How can an antibody grip a surface where acidic side chains crowd around exposed leucines? This site on a bacterial YlxP-like protein spans helix and strand, and a binder must cover its nonpolar patches while compensating the charges it removes from water.

Target: MIVGLCRVELRVPMSQSLKNKRGVLKSMINRIKNRFNVSISEVAKHDDLKLASLGIVTVSCDRIYVEKLLNKVLDYIEANYIEVQLLDESIEFI

Starting antibody Fv: VH: EVQLVESGGGLVQPGGSLRLSCAASGFTLEEYAMNWVRQAPGKGLEWVGQILKKSEGGTTHYAESVKGRFTISRDDSKNSLYLQMNSLKTEDTAVYYCARSSRLPGLGFQYWGQGTTVTVSS VL: DIVMTQTPLSLSVTPGQPASISCKSSQSLLDESGYSGLNWVLQKPGQSPQRLIYEATNRSSGVPDRFSGSGSGTDFTLKISRVEAEDVGVYYCMQTYSLPTFGQGTKLEIK

The two are predicted to dock like this:
């Protein structure tokens, strides 16, 4: 059993309010949940006007599959959410 | 996990040539600009050059000390980066690292390889 | 080329004590959005370089909170609030505002 954990640091540079930032993130998180077999949440920086920290998790018996799936989520964010910037990411296996 | 593995280092005479490779795994090379950085024995880090991702034109840039002698290329289908070094000089002796740029400019190099050693001597 | 100047070039620190490293750039690293393209890199003995800080103040994933970066534009500082034995190595500032350049490095040793 392989558990993959992806930590992501994001910026919404055009955000002018916490309501605006949270709306962008909620829409994005919901679409990721519907498209990929992952659990995903905002886990830190909830009160920052522009920054957010996400946690993304998945499980499989195949490490390469887990790694590819988590990278596909990152690529999806970059390709489909121009208002969101990926600042830092890391993938661990537990 | 992201890995960058350099190879192709060795001993070469001044005026010779050598080709270094950097094999990438754990990410799609096509999505990133890539860099070569070197470190002479007992010295600091020196940026050698970069190649931009293909969607940004695949443009290369070089440090003045290597311009005209070194050529960076990439093969995204093999997830690999290359450094062709010609007209080598003794001052090119160093450990050579490949390094991945972050997805945005200004965020530095998030991942580095373990390095390959190039020795240029008679 | 943007010249990066570090001071000091060498530090010897008693464990548990703070350390501070200065980095100055020959021109502003500030982009149009107000972010500085200044990074801090650590090379531990016998290891490859690793990114510690990006955009002058942001810690990379897995970097302990005893490391902090500050400054903007041309003047930057890396601080370690309490130096530990595992912090030994050479610290480089690096700009990626334009074509990358490195400072000379600061060697940190335990006294």

Numbering is sequential along each chain. Residues marked HC (heavy chain) or LC (light chain) are the binder's, and all others are the target's. Every verdict on binding, like every structure, is computed rather than measured.

## Trial 1

LC tyrosine 35 to glutamine accompanies LC serine 60 to histidine. The tyrosine rests against Arg11, and the serine grazes Asp88. Following these substitutions, predicted binding is weaker than for the starting design, the first incumbent. No reliable pose emerges, leaving the cause uncertain.

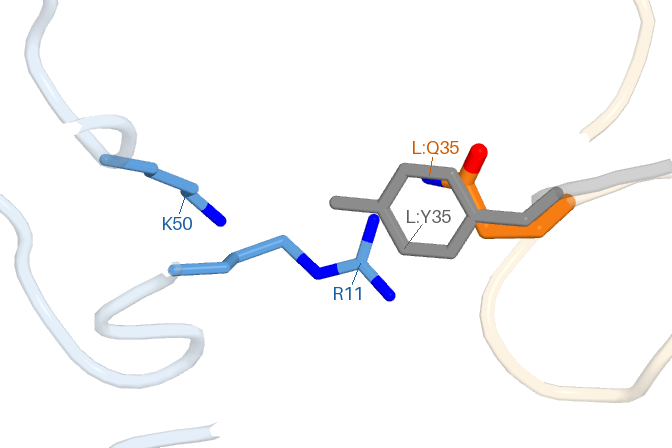
LC tyrosine 35 to glutamine beside Arg11 and Lys50, with the old side chain gray, the new orange and target residues blue. The close-ups each come from a single predicted structure, whose polar contacts are dashed; the description keeps to bonds found in a majority of the models.

## Trial 2

HC leucine 107 to tyrosine joins LC glutamate 55 to aspartate. The leucine lies against Leu87, and the glutamate forms a salt bridge with Arg11. If both are made, the antibody is expected to bind worse. Its placement is uncertain, but the ring may be too bulky or the aspartate too short.

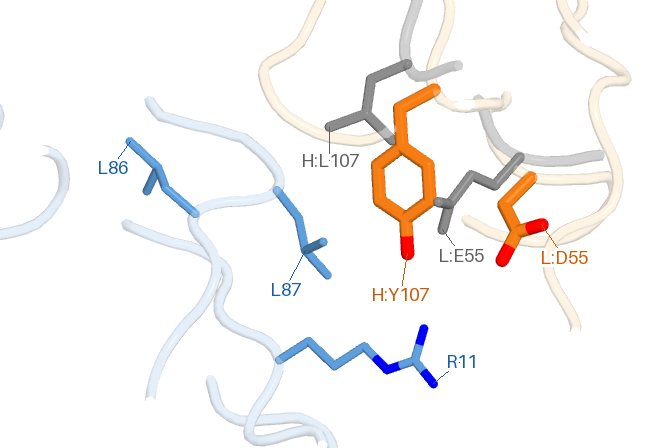
HC leucine 107 to tyrosine and LC glutamate 55 to aspartate, with Arg11, Leu86 and Leu87.

## Trial 3

HC glycine 26 to serine comes with HC leucine 107 to valine. The glycine backbone hydrogen-bonds to Asn71, while the leucine meets Leu87. The pair is predicted to reduce affinity. Without a dependable pose, backbone strain and valine's shorter reach are only possible explanations.

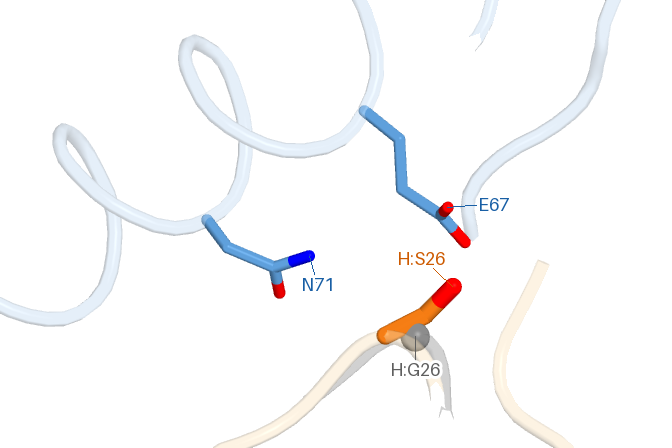
HC glycine 26 to serine, overlaid on the incumbent's pose, with Glu67 and Asn71.

## Trial 4

HC glutamate 31 to asparagine accompanies LC asparagine 58 to arginine. The glutamate sits near the similarly charged Glu78, and the LC asparagine lacks a steady contact. Relative to the incumbent, this is a better predicted binder, and both substitutions are kept.

HC Asn31 hydrogen-bonds to Asp75. LC Arg58 lies against Leu51 and Leu87, though near the positive Arg11, and HC Arg103 leaves Leu86. Relieved repulsion and new packing may both contribute.

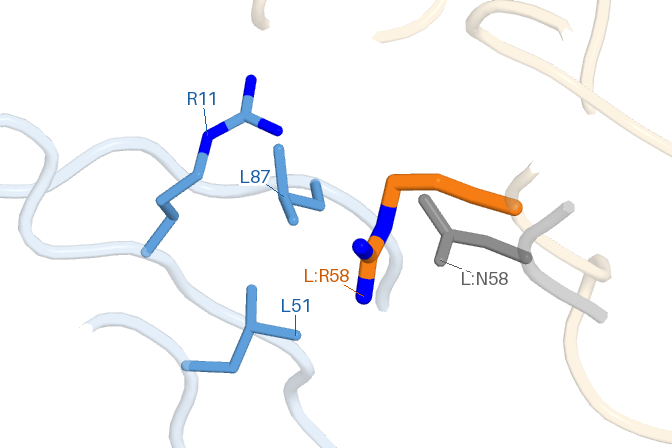
LC asparagine 58 to arginine, with Arg11, Leu51 and Leu87.

## Trial 5

HC glutamine 110 to lysine replaces a hydrogen-bond partner of Asp88. Modelled binding strength is higher than for the incumbent, and the lysine stays.

It forms a salt bridge with Asp88 and hydrogen-bonds to the Glu89 backbone. Giving the carboxylate a charged partner apparently outweighs the loss of bonds from HC Gly26 to Glu67, HC Tyr32 to Glu89 and HC Lys53 to Glu78.

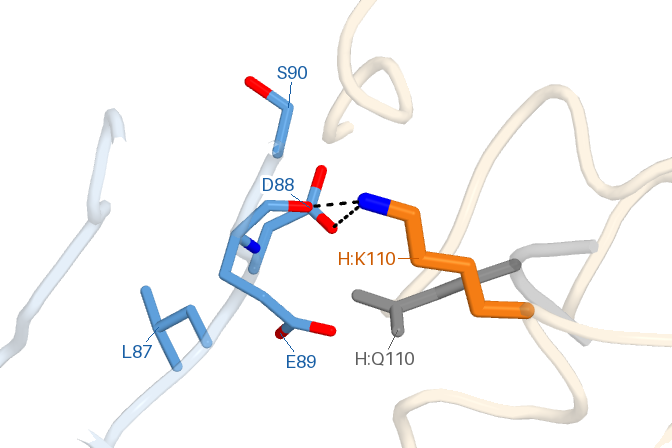
HC glutamine 110 to lysine, with Asp88 and Glu89.

## Trial 6

HC lysine 110 to arginine joins LC arginine 58 to asparagine. The lysine holds Asp88 and the Glu89 backbone, while the LC arginine covers Leu51 and Leu87 near Lys45. There is reason to expect weaker binding. HC Arg110 keeps the salt bridge but loses the backbone bond, and LC Asn58 disengages. Either loss could matter.

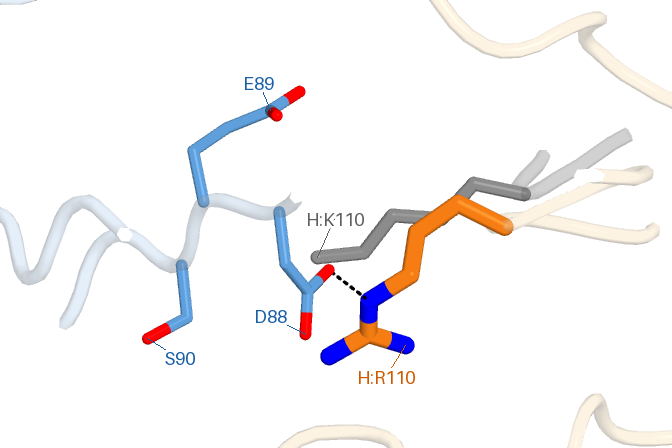
HC lysine 110 to arginine, with Asp88, Glu89 and Ser90.

## Trial 7

HC tyrosine 32 to phenylalanine and LC aspartate 31 to asparagine alter residues with no steady target contact. Following these substitutions, the antibody is predicted to bind more strongly, and both carry forward. Neither new residue engages the target, so the contacts do not explain the gain.

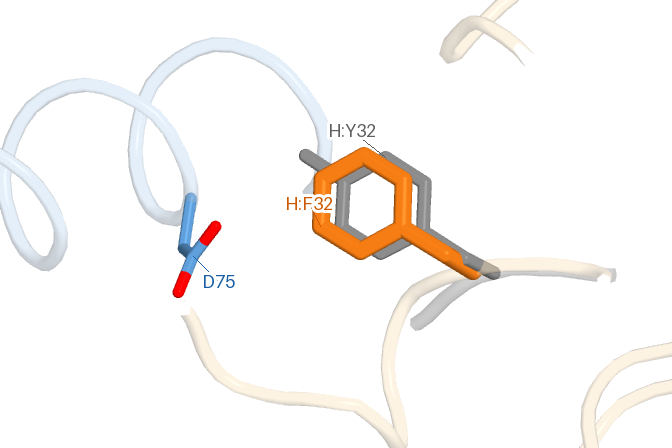
HC tyrosine 32 to phenylalanine, with Asp75.

## Trial 8

LC threonine 57 to serine accompanies LC serine 60 to alanine. The threonine has no stable partner, and LC Ser60 brushes Asp88. With both made, the antibody is expected to bind worse. Neither replacement holds the target, HC Glu1 loses a salt bridge to Arg63, and LC Tyr54 leaves Asp88, suggesting an indirect effect.

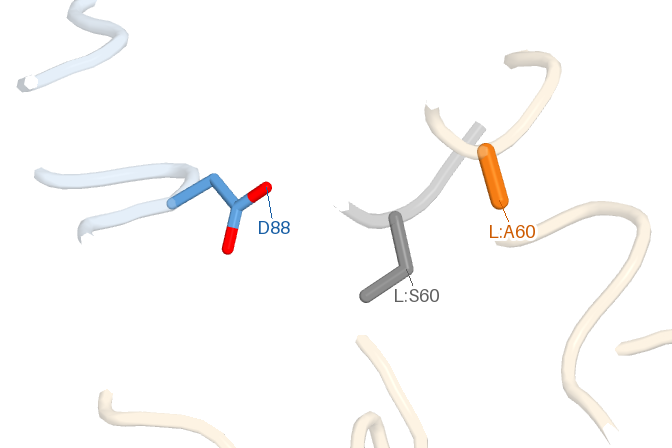
LC serine 60 to alanine, with Asp88.

## Trial 9

HC threonine 28 to isoleucine joins LC arginine 58 to tyrosine. The threonine grazes Asp75, and the arginine meets Leu51 near Lys45. The pair is computed to be roughly affinity-neutral, so the incumbent stays. HC Ile28 still grazes Asp75, while LC Tyr58 skims Arg11 and Leu51. Reduced repulsion may offset looser packing.

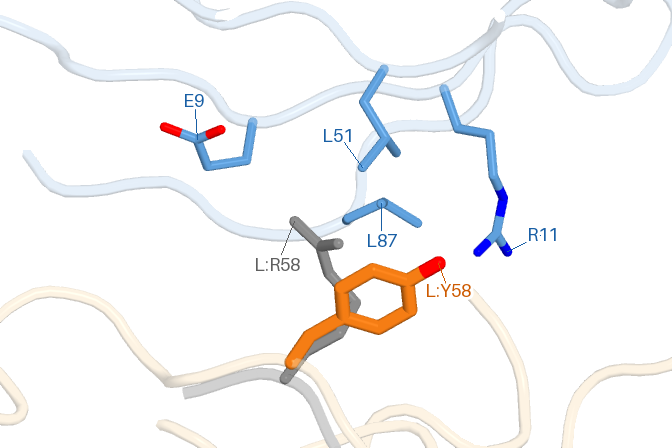
LC arginine 58 to tyrosine, with Arg11, Leu51 and Leu87.

## Trial 10

HC asparagine 31 to histidine comes with LC serine 33 to glutamate. The asparagine hydrogen-bonds to Asp75, and the serine has no lasting contact. Relative to the incumbent, the variant is a better modelled binder and takes its place.

HC His31 rests against Asp75, and LC Glu33 hydrogen-bonds to Gln85. The ring's packing, the glutamate's longer reach or both may be responsible.

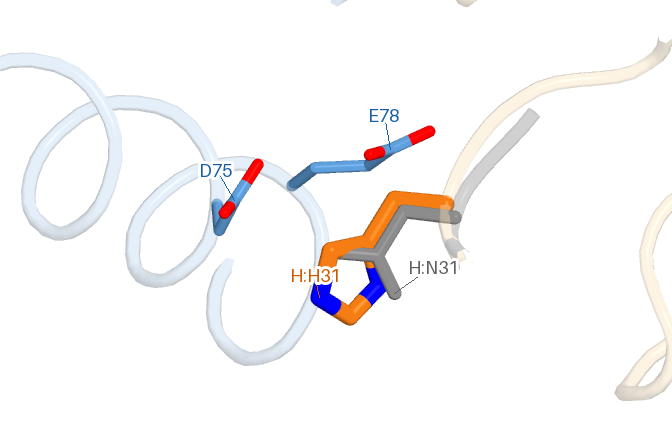
HC asparagine 31 to histidine, with Asp75 and Glu78.

## Trial 11

HC glycine 26 to proline and LC glutamate 33 to threonine replace hydrogen-bond partners of Asn71 and Gln85, respectively. Predicted binding strength is far lower than for the incumbent. Both bonds vanish, and HC Pro26 leans on Glu67. Proline restricts the backbone and lacks an amide hydrogen, while threonine is probably too short to reach Gln85.

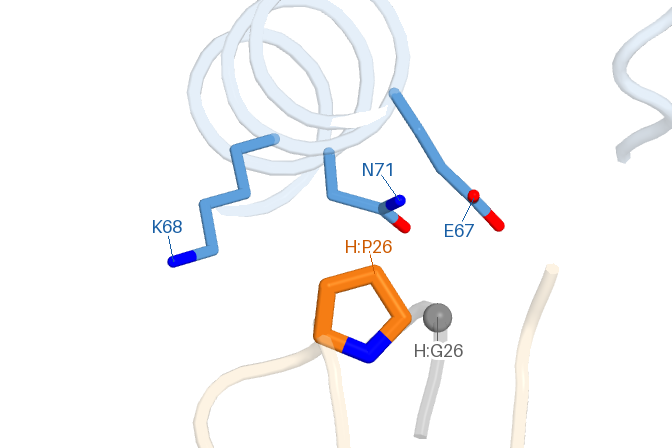
HC glycine 26 to proline, with Glu67, Lys68 and Asn71.

## Trial 12

HC tyrosine 111 to glutamate changes a residue that now only brushes Glu89. There is reason to expect binding neither much stronger nor much weaker, and the incumbent stays. HC Glu111 finds no steady partner, while LC Ser61 gains a hydrogen bond to Ser90. The ring seems to contribute little.

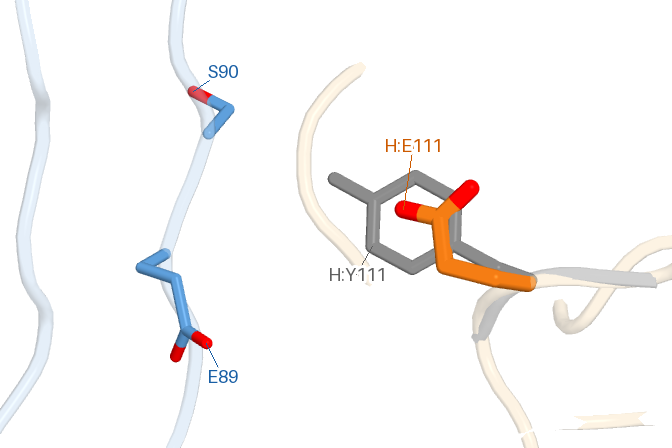
HC tyrosine 111 to glutamate, with Glu89 and Ser90.

## Trial 13

HC phenylalanine 27 to tyrosine accompanies LC arginine 58 to glutamate. The phenylalanine grazes Asn71, and the arginine covers Leu51 and Leu87. Following these substitutions, predicted binding is much weaker.

HC Tyr27 packs against and hydrogen-bonds to Asn71, but LC Glu58 disengages. Backbone bonds from HC Glu1 to Glu67 and HC Gly26 to Asn71 disappear, as does HC Arg103's contact with Leu86. The hydroxyl may displace its neighbours, and glutamate probably suits the leucines poorly.

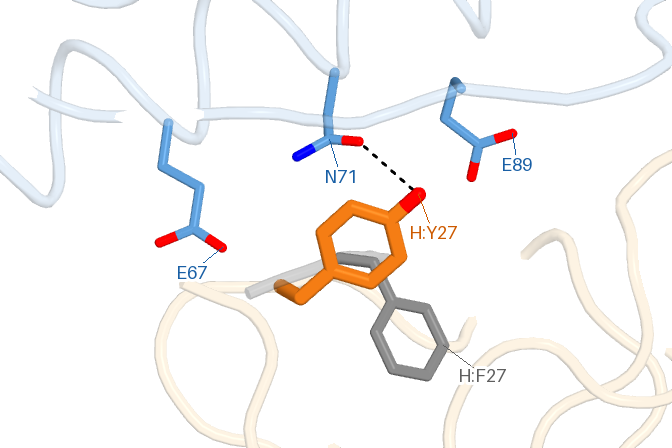
HC phenylalanine 27 to tyrosine, with Glu67, Asn71 and Glu89.

## Trial 14

HC lysine 53 to histidine joins LC tyrosine 54 to phenylalanine. In the incumbent, the lysine again pairs with Glu78, and the tyrosine covers Leu87 and Asp88. If both are made, the antibody is expected to bind far worse. LC Phe54 preserves the packing, whereas the shorter, mostly neutral HC His53 loses the salt bridge. That loss is the likelier cause, though it is not isolated.

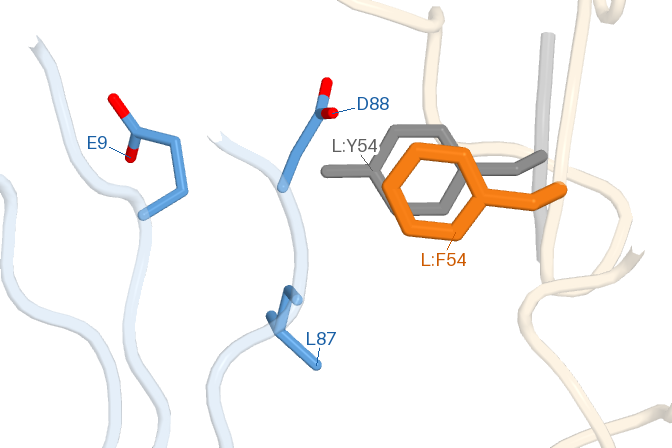
LC tyrosine 54 to phenylalanine, with Glu9, Leu87 and Asp88.

## Trial 15

HC histidine 31 to asparagine comes with HC glycine 106 to asparagine. The histidine rests on Asp75, and the glycine lacks a steady contact. The pair is predicted to reduce affinity. HC Asn31 regains its Asp75 hydrogen bond, and HC Asn106 skims Arg11. Lost ring packing or reduced loop freedom could explain the decline.

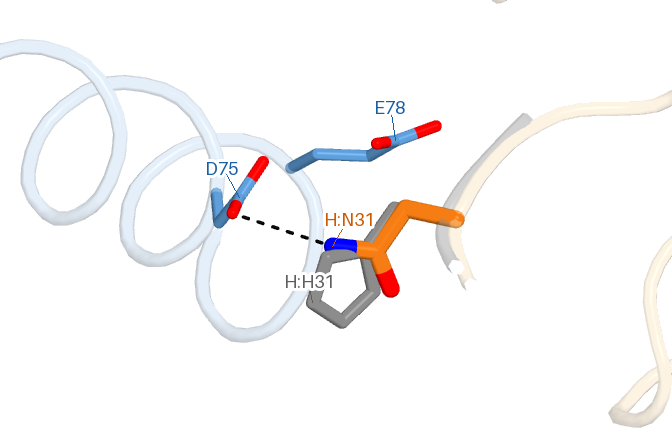
HC histidine 31 to asparagine, with Asp75 and Glu78.

## Trial 16

HC lysine 110 to arginine and LC arginine 58 to asparagine recur on the current incumbent. The lysine holds Asp88 and Glu89, and the LC arginine covers Leu51 and Leu87. Relative to the incumbent, this is a poorer predicted binder. HC Arg110 now keeps both interactions while LC Asn58 again disengages, which points toward lost leucine packing.

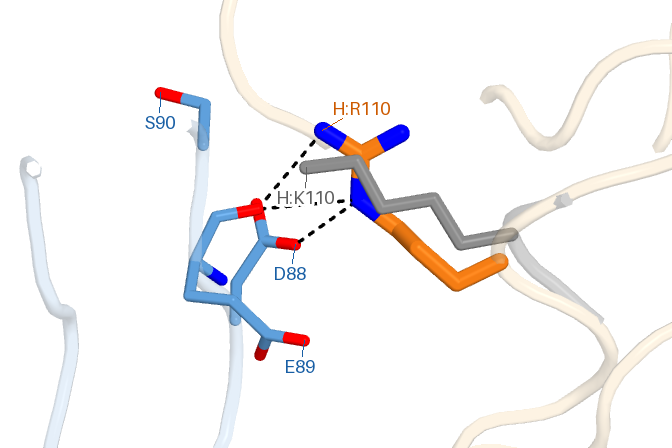
HC lysine 110 to arginine, with Asp88, Glu89 and Ser90.

## What the predictions favor

The best design arises in trial 10: VH: EVQLVESGGGLVQPGGSLRLSCAASGFTLEHFAMNWVRQAPGKGLEWVGQILKKSEGGTTHYAESVKGRFTISRDDSKNSLYLQMNSLKTEDTAVYYCARSSRLPGLGFKYWGQGTTVTVSS VL: DIVMTQTPLSLSVTPGQPASISCKSSQSLLNEEGYSGLNWVLQKPGQSPQRLIYEATRRSSGVPDRFSGSGSGTDFTLKISRVEAEDVGVYYCMQTYSLPTFGQGTKLEIK

It carries HC His31, Phe32 and Lys110 with LC Asn31, Glu33 and Arg58, and is predicted to bind far better than the start.

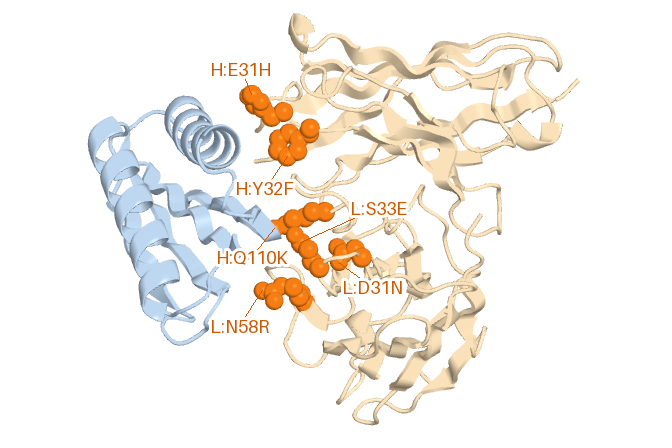
The final complex, with the target pale blue, the binder pale orange and substituted side chains as orange spheres.

The predictions favor positive side chains facing the target's acids. The clearest case is HC Lys110 against Asp88, the only gain isolated by a single substitution. HC Lys53 pairs with Glu78, and the unvaried HC Arg100, HC Arg103 and LC Arg51 also form salt bridges.

Around the target's leucines, the models favor side chains with ample nonpolar surface: HC Leu107, LC Tyr54 and the long stem of LC Arg58. Elsewhere they favor histidine at HC 31, a far-reaching hydrogen-bond partner for Gln85 at LC 33, and LC Tyr35 and Glu55 beside Arg11. HC 111 tolerates losing its ring.

Although the evidence comes from paired substitutions, the predictions argue against replacing HC Gly26, resizing HC Leu107, removing the charge of HC Lys53, or placing an acid at HC 31 or LC 58.